Side-chain substitutions in a minibinder against a bacterial integrase SAM-like N-terminal domain-containing protein

A phenylalanine on a loop rich in charged residues marked the site addressed on the target, a bacterial integrase SAM-like N-terminal domain-containing protein. The binder was a 66-residue helical miniprotein. Every structure and outcome described here came from a model's prediction, and none from an experiment.

Target sequence: MSENRSRTSEDFRAWVPDFDDWPRSWMGLSEDLAYGRRLLPYFSDFLQALHAEGMSRKTFTQYRDNLWLLGGTIIRNVSLYEEYQDDPLEKLIESVANDGNLPEHFDRMSQAELRAFERMCRRFENFFGHRPGNREGQSC

Starting binder sequence: RRLEIRKSERLMDALEERGLSVEEAYRAAKLYIRRYGNESFAADTEDVTEEEVEAAIRLYREALAQ

Computed backbone of the complex, before any changes:
Amino acid sequence: MSENRSRTSEDFRAWVPDFDDWPRSWMGLSEDLAYGRRLLPYFSDFLQALHAEGMSRKTFTQYRDNLWLLGGTIIRNVSLYEEYQDDPLEKLIESVANDGNLPEHFDRMSQAELRAFERMCRRFENFFGHRPGNREGQSC
Amino acid sequence: RRLEIRKSERLMDALEERGLSVEEAYRAAKLYIRRYGNESFAADTEDVTEEEVEAAIRLYREALAQ
């Protein structure tokens, strides 16, 4: 396949060297680990898209850190209050809708930090608002 | 939902202060929330009382005894 995608090693990983450790960093219970790993493909698609836009490392780091916080928030919420879904995509979309749910530790965050988290959620929602596999939105 | 997030965080902190490990606190909190969440965590306060912490520990110890 002679695709011209620049995915020689998922370029974003140079800026997120601990990406594969995120599920372990999120888990409270051992059963959380498998669910956290199900989030990674969606997170990698998003981070790769952000990296491909050519944003500064500083700006990317803000999105990266807020995305990590989103993942931890989802894991805590599902673990304590819900059931683990086999495919977490619908939970992810729900979690970023309407500027996102409040993240864990929100009462320790400044208004600027909360606004940055909401901005990440809006961007994530826009990325997946076309559903994986849709290129330019629905043509109908 | 903001009150639920704050309360669950405070409950876990209190459990760890009582000497539970992170995982033990998580399991105790989960048992408590699932037993009482419709009543306690739907309440209009984020505060965690000593009675709630003790109840979570009791539920955890009962679960271990089974």
């Amino acid at each position: 396949m002679s695709e011209n995608r620049s995915r020689t090693s998922e370029d974003f990983r140079a800026w997120v060297p601990d990406f594969d450790d995120w599920p372990r960093s999120w888990m409270g219970l051992s059963e959380d680990l498998a669910y956290g790993r199900r989030l990674l493909p969606y997170f990698s698609d998003f981070l790769q898209a952000l990296h491909a836009e050519g944003m500064s490392r500083k700006t990317f780091t803000q999105y990266r850190d807020n995305l990590w916080l989103l993942g931890g928030t989802i894991i805590r919420n599902v673990s304590l209050y819900e059931e683990y879904q086999d495919d977490p995509l619908e939970k992810l979309i729900e979690s970023v809708a309407n500027d996102g749910n409040l993240p864990e530790h929100f009462d320790r965050m400044s208004q600027a930090e909360l606004r940055a988290f909401e901005r990440m959620c809006r961007r994530f929602e826009n990325f997946f608002g076309h559903r994986p596999g849709n290129r330019e939105g629905q043509s109908c | 939902r903001r009150l639920e997030i704050r309360k669950s965080e405070r409950l876990m902190d209190a459990l760890e202060e009582r000497g539970l490990s992170v995982e033990e606190a998580y399991r105790a909190a989960k048992l408590y929330i699932r037993r009482y969440g419709n009543e306690s965590f739907a309440a209009d306060t984020e505060d965690v009382t000593e009675e709630e912490v003790e109840a979570a520990i009791r539920l955890y110890r009962e679960a271990l005894a089974q």

In the starting design, the binder's first helix lay against that phenylalanine, target Phe106. Its second helix ran across target Leu29 and Glu31 and the stretch from Ser79 to Glu83. Each variant was made from the best design so far, the incumbent, and compared with it. All substitutions were in the binder.

Arg27Thr replaced a second-helix arginine that rested on target Leu29 and formed a salt bridge with target Glu31. The variant was expected to be a much weaker binder, and the starting design stayed the incumbent. No reliable complex was predicted. Threonine is short and uncharged, so it probably could neither cover the leucine nor pair with the glutamate.

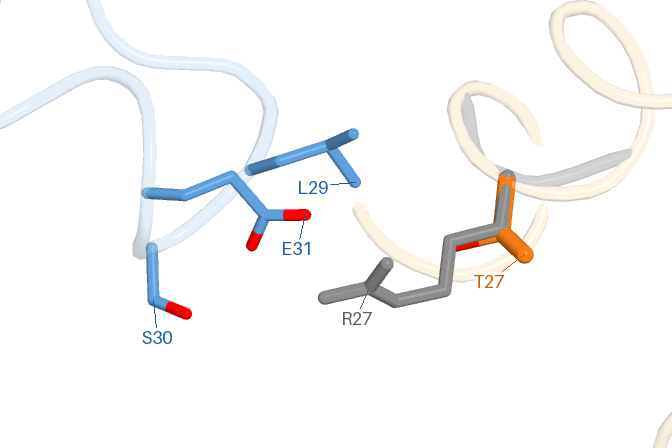
Arg27Thr overlaid on the incumbent's pose, with the old side chain in gray, the new one in orange, and target Leu29, Ser30 and Glu31 in blue. Here and below, any dashes link polar atoms that lie close in one sampled model; the discussion ignores those that don't recur across predictions.

Arg6Ile changed a first-helix residue that lay against target Phe106. This substitution was expected to help, and it was carried forward. The isoleucine kept the contact with Phe106 and also met target Asp107. A compact, branched hydrocarbon may have suited the aromatic ring better than a long, flexible, charged side chain.

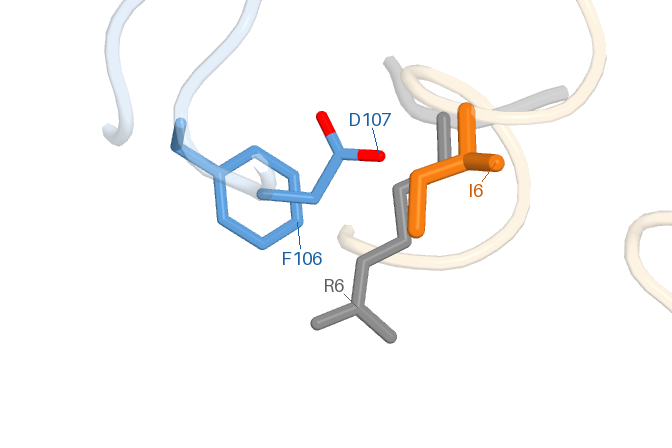
Arg6Ile beside target Phe106 and Asp107.

Glu23Ala shortened a second-helix glutamate that only grazed target Gly28, Leu29 and Ser30. The result was expected to be a far weaker binder than the Arg6Ile incumbent and was set aside. Its position on the target was uncertain. Such slight contacts did not explain so large a loss.

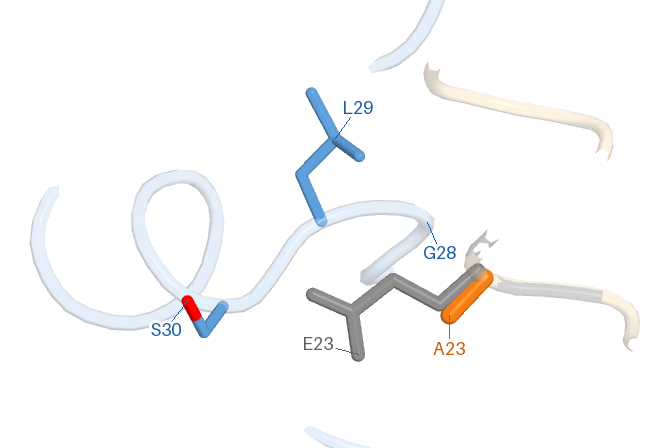
Glu23Ala on the incumbent's pose, near target Gly28, Leu29 and Ser30.

Glu23Leu put a larger nonpolar side chain at the same position, on the fringe of target Gly28 to Ser30. It was expected to hurt severely and was not kept. No dependable binding geometry emerged. Since leucine is close to glutamate in size, the loss of charge or polarity seemed a likelier cause than a loss of bulk.

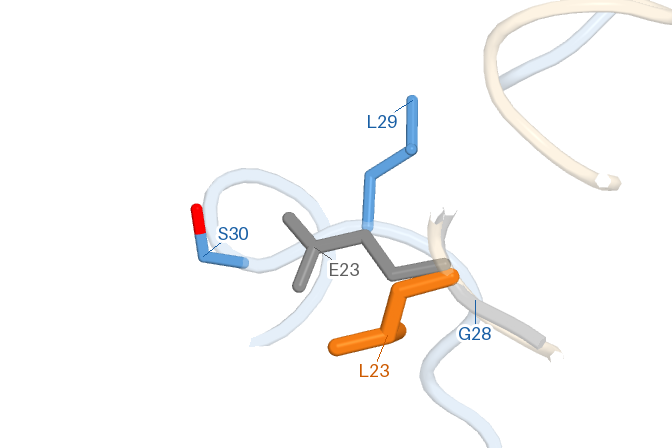
Glu23Leu superimposed on the incumbent's pose, with target Gly28, Leu29 and Ser30.

Arg27Glu reversed the charge of the residue that covered target Leu29 and paired with target Glu31. A much weaker binder was expected, so the arginine stayed. The variant could not be placed with confidence. In the incumbent's arrangement, its carboxylate would have faced that of Glu31, presumably turning attraction into repulsion.

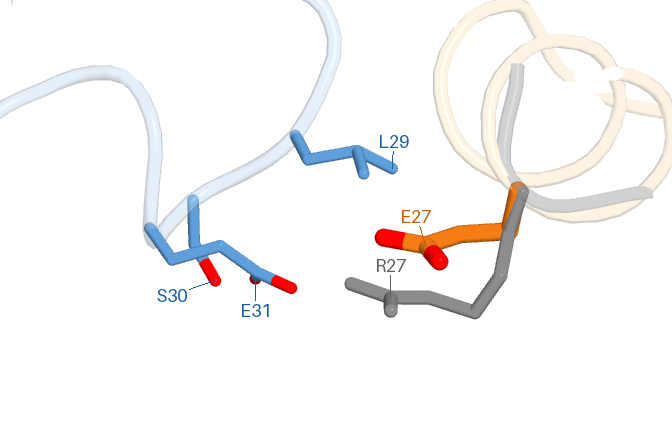
Arg27Glu on the incumbent's pose, with target Leu29, Ser30 and Glu31.

Arg27Val exchanged the same arginine, next to target Leu29 and Glu31, for a small hydrophobic residue. The substitution was expected to hurt greatly and was dropped. The prediction gave no trustworthy contacts. Valine can pack against a leucine, but it was probably too short here, and it offered nothing in place of the salt bridge.

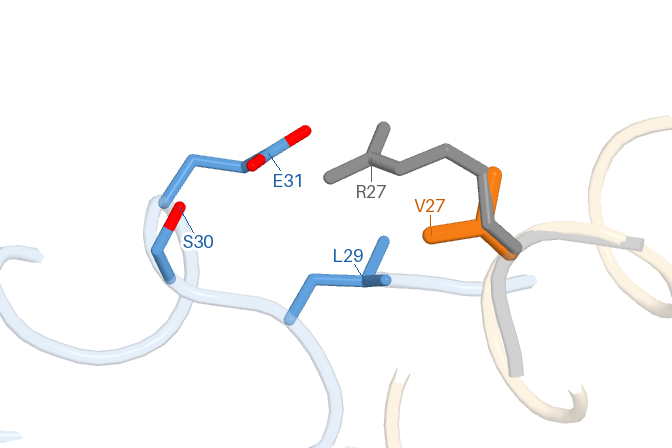
Arg27Val overlaid on the incumbent's pose, alongside target Leu29, Ser30 and Glu31.

Arg1Ser altered the binder's first residue, which preceded the first helix and had no lasting contact with the target. The variant was expected to be a stronger binder and became the incumbent, now Arg1Ser + Arg6Ile. Serine made no consistent contact either, so the interface did not account for the gain. One possibility was that serine capped the start of the helix, where a positive charge is generally unfavorable.

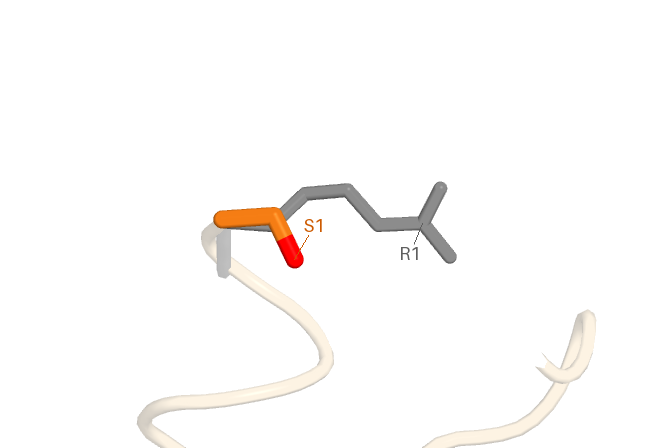
Arg1Ser, with no target residue near enough to be drawn.

Lys30Glu reversed a charge in the second helix, where the lysine lay against target Leu29, Ser79 and Leu80 and hydrogen-bonded to the backbone of Ser79. This was expected to hurt badly, and the incumbent stood. No credible bound arrangement was found. A carboxylate cannot donate a hydrogen bond to a backbone carbonyl, and nearby target Glu31 may also have repelled it.

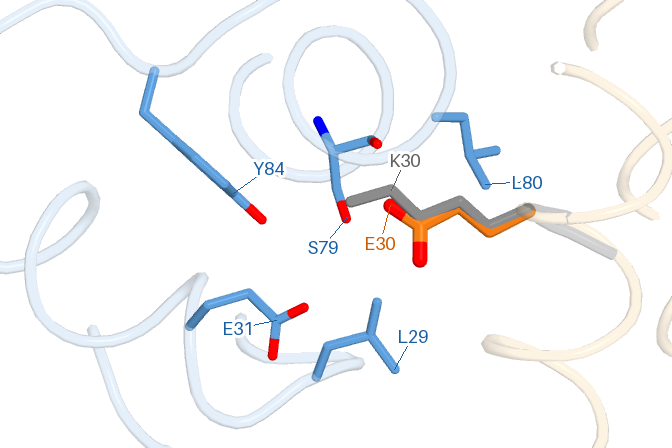
Lys30Glu on the incumbent's pose, among target Leu29, Glu31, Ser79, Leu80 and Tyr84.

Glu23Tyr introduced an aromatic ring where the glutamate had brushed target Gly28, Leu29 and Ser30. The variant was expected to be a far weaker binder and was discarded. Its placement was unresolved, and the contacts again offered no explanation. With small, aliphatic and aromatic replacements all faring poorly, the glutamate may have acted within the binder, perhaps by steadying Arg27 one helical turn away.

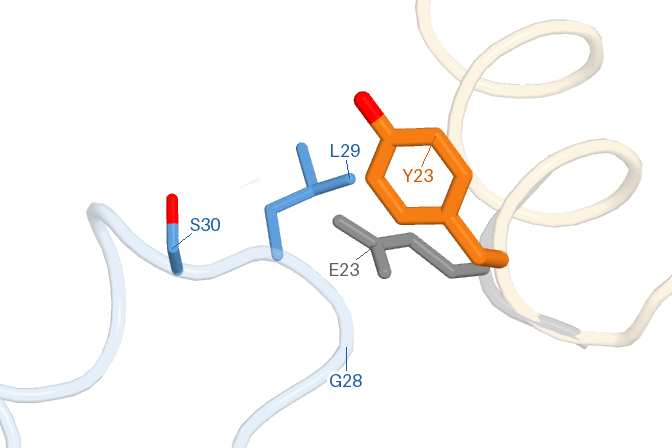
Glu23Tyr superimposed on the incumbent's pose, near target Gly28, Leu29 and Ser30.

Arg27Gln placed a fairly long, neutral, polar side chain where arginine had met target Leu29 and Glu31. It was expected to hurt substantially and was not retained. The modelled complex was unreliable. Glutamine can donate hydrogen bonds, so the result suggested that polarity was insufficient without arginine's charge or reach.

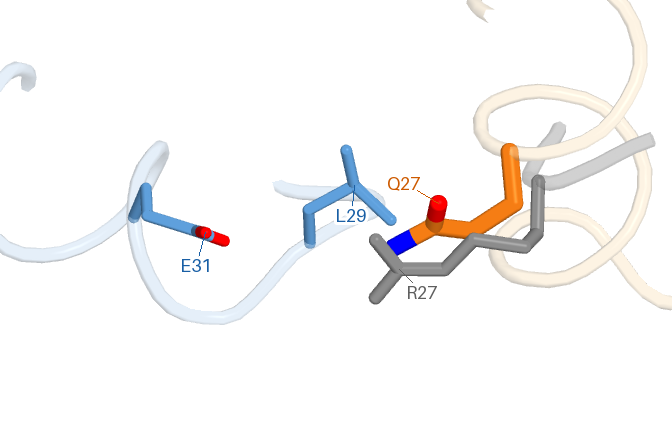
Arg27Gln with target Leu29 and Glu31.

Arg2Leu changed a residue at the start of the first helix that leaned on target Leu102 and Phe106. The prediction was for a much weaker binder, and the incumbent was unchanged. No well-defined interface remained to inspect. Although both target residues are hydrophobic, leucine may have lacked the length to reach them, or arginine's charge may have complemented this loop, which carries target Glu104 and Asp107.

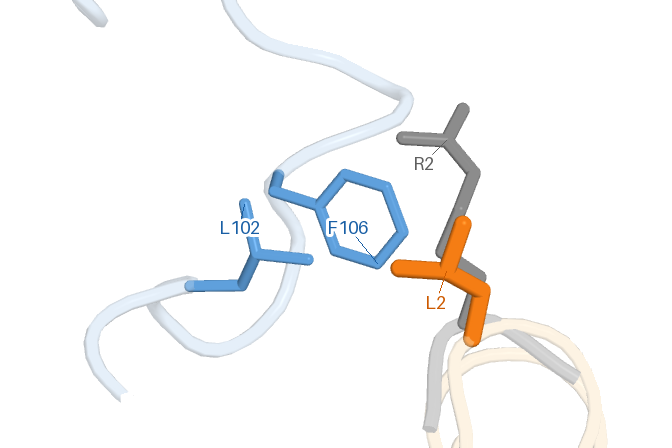
Arg2Leu next to target Leu102 and Phe106.

Ile6Thr made the residue touching target Phe106 and Asp107 smaller and more polar while preserving its branching. The substitution was expected to hurt sharply, so isoleucine remained. The variant had no convincing position on the target. Together with the earlier comparison against arginine, this pointed to a preference for ample nonpolar surface against the phenylalanine ring.

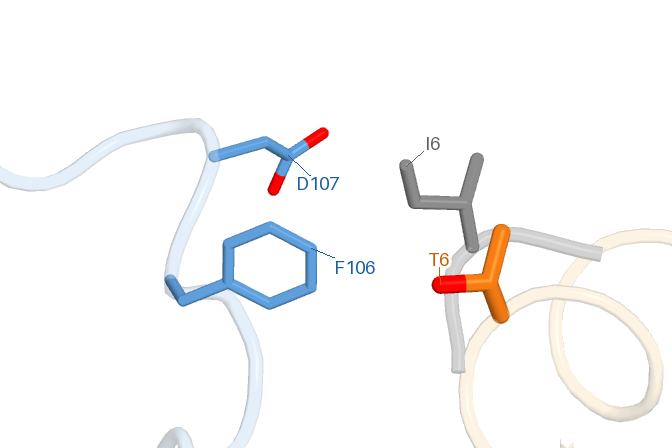
Ile6Thr beside target Phe106 and Asp107.

Ile33Leu swapped one isomer for another in the second helix, at a position in contact with target Leu80 and Tyr81. A stronger binder was expected, and the incumbent became Arg1Ser + Arg6Ile + Ile33Leu. Leucine touched the same target residues. Elsewhere, binder Arg34 gained a hydrogen bond to the backbone of target Val78 and a contact with target Leu80, while binder Ile5 recovered its starting contact with target Leu102. Leucine branches farther from the backbone and favors helices more than isoleucine does, which may have let this segment settle more closely.

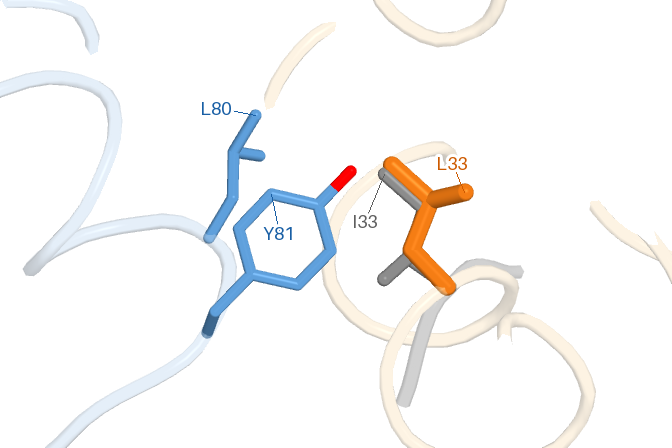
Ile33Leu against target Leu80 and Tyr81.

Arg27Gln was then made in the new incumbent, where the arginine still lay on target Leu29 and paired with target Glu31. Once more the variant was expected to be a much weaker binder, and it was rejected. Its binding geometry was uncertain. The altered fit around binder Leu33 apparently could not make up for the missing salt bridge.

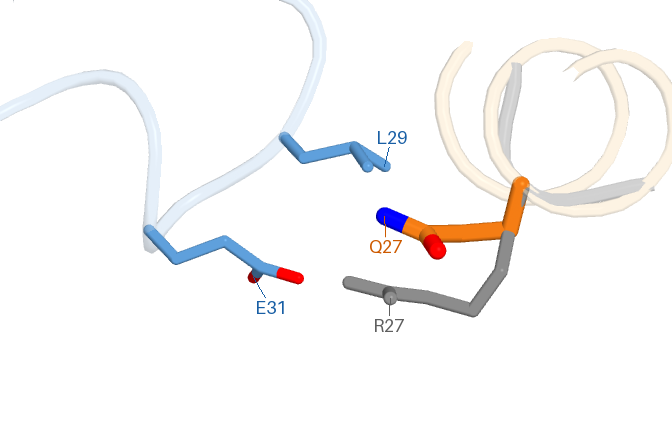
Arg27Gln on the pose of the Leu33-containing incumbent, with target Leu29 and Glu31.

Met12Glu put a charge in place of a first-helix methionine that touched target Leu80. It was expected to hurt heavily, and methionine was kept. No secure placement was obtained. The substitution probably removed hydrophobic cover from Leu80 and brought a carboxylate into surroundings where shedding water would be costly.

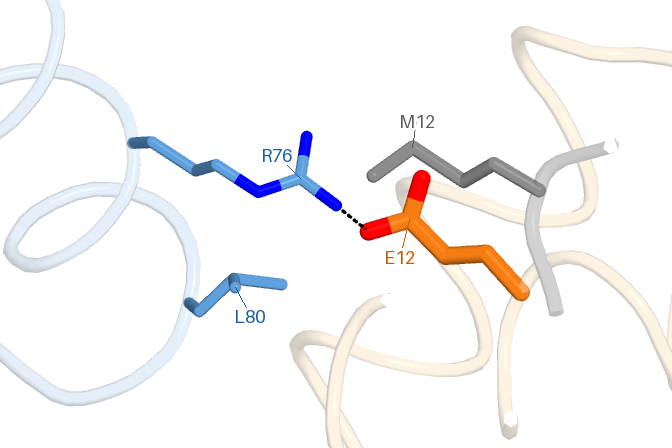
Met12Glu near target Arg76 and Leu80.

Arg2Leu was also repeated in this background, in which the arginine contacted only target Phe106. The variant was expected to be a far weaker binder and did not displace the incumbent. It again yielded no reliable complex. The same result in both backgrounds suggested that arginine's length or charge supplied something that a simple hydrophobic contact did not.

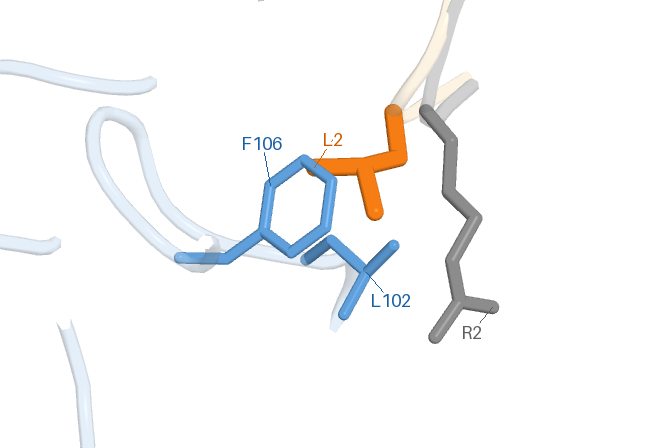
Arg2Leu overlaid on the incumbent's pose, with target Leu102 and Phe106.

Leu33Ala cut the side chain lying against target Leu80 and Tyr81 back to a methyl group. The truncation was expected to hurt greatly, and leucine stayed. The variant's contacts could not be assigned with confidence. Alanine most likely left a gap over a hydrophobic surface that isoleucine had covered and leucine had fitted better.

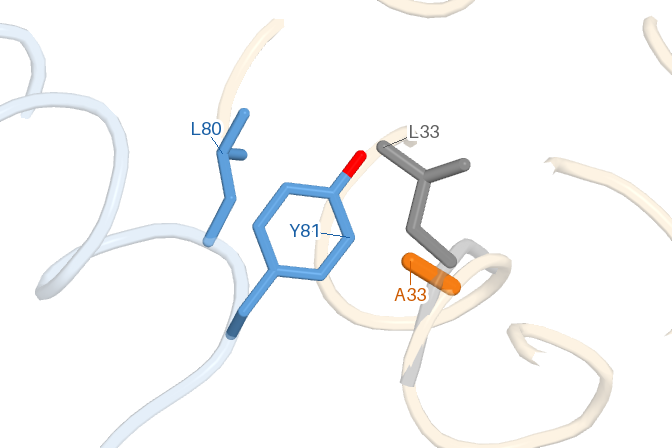
Leu33Ala on the incumbent's pose, beside target Leu80 and Tyr81.

The best design overall was Arg1Ser + Arg6Ile + Ile33Leu. It was expected to be a much stronger binder than the starting design, and its interface was predicted with confidence.

Final binder sequence: SRLEIIKSERLMDALEERGLSVEEAYRAAKLYLRRYGNESFAADTEDVTEEEVEAAIRLYREALAQ

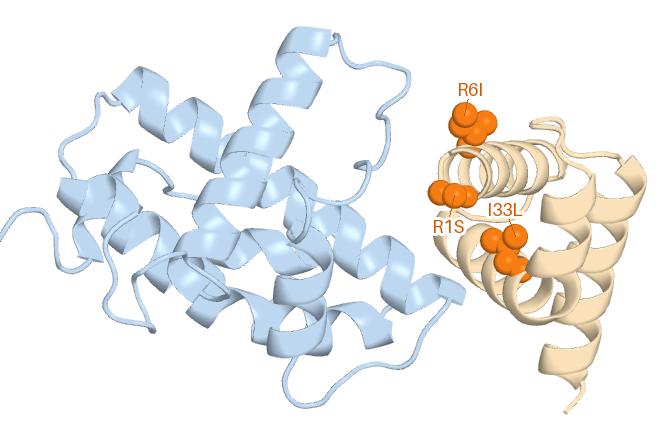
The whole final complex, with the target in pale blue, the binder in pale orange, and the side chains changed by Arg1Ser + Arg6Ile + Ile33Leu as orange spheres.

Taken together, the predictions favored a binder that covered two hydrophobic patches on the target and made specific polar contacts at their edges. At target Phe106, they favored isoleucine over arginine or threonine at binder position 6, and arginine over leucine at position 2. At target Leu80 and Tyr81, they favored leucine at binder position 33 and the nonpolar methionine at position 12. Binder Ile5 added to the first patch, and Glu4, Tyr26 and Phe41 to the second, although none of these was varied.

Along the second helix, the predictions favored long, positively charged side chains: Arg27 to pair with target Glu31, and Lys30 to reach the backbone of target Ser79. Binder Arg34, which was not varied, fitted the same pattern by pairing with target Glu83 and hydrogen-bonding to the nearby target backbone. Binder Glu23 and Ser1 were also preferred, for reasons their contacts did not reveal. The changes to avoid, according to the predictions, were neutral or acidic residues at position 27, an acid at 12 or 30, small side chains at 6 or 33, and hydrophobic replacements for Arg2 or Glu23.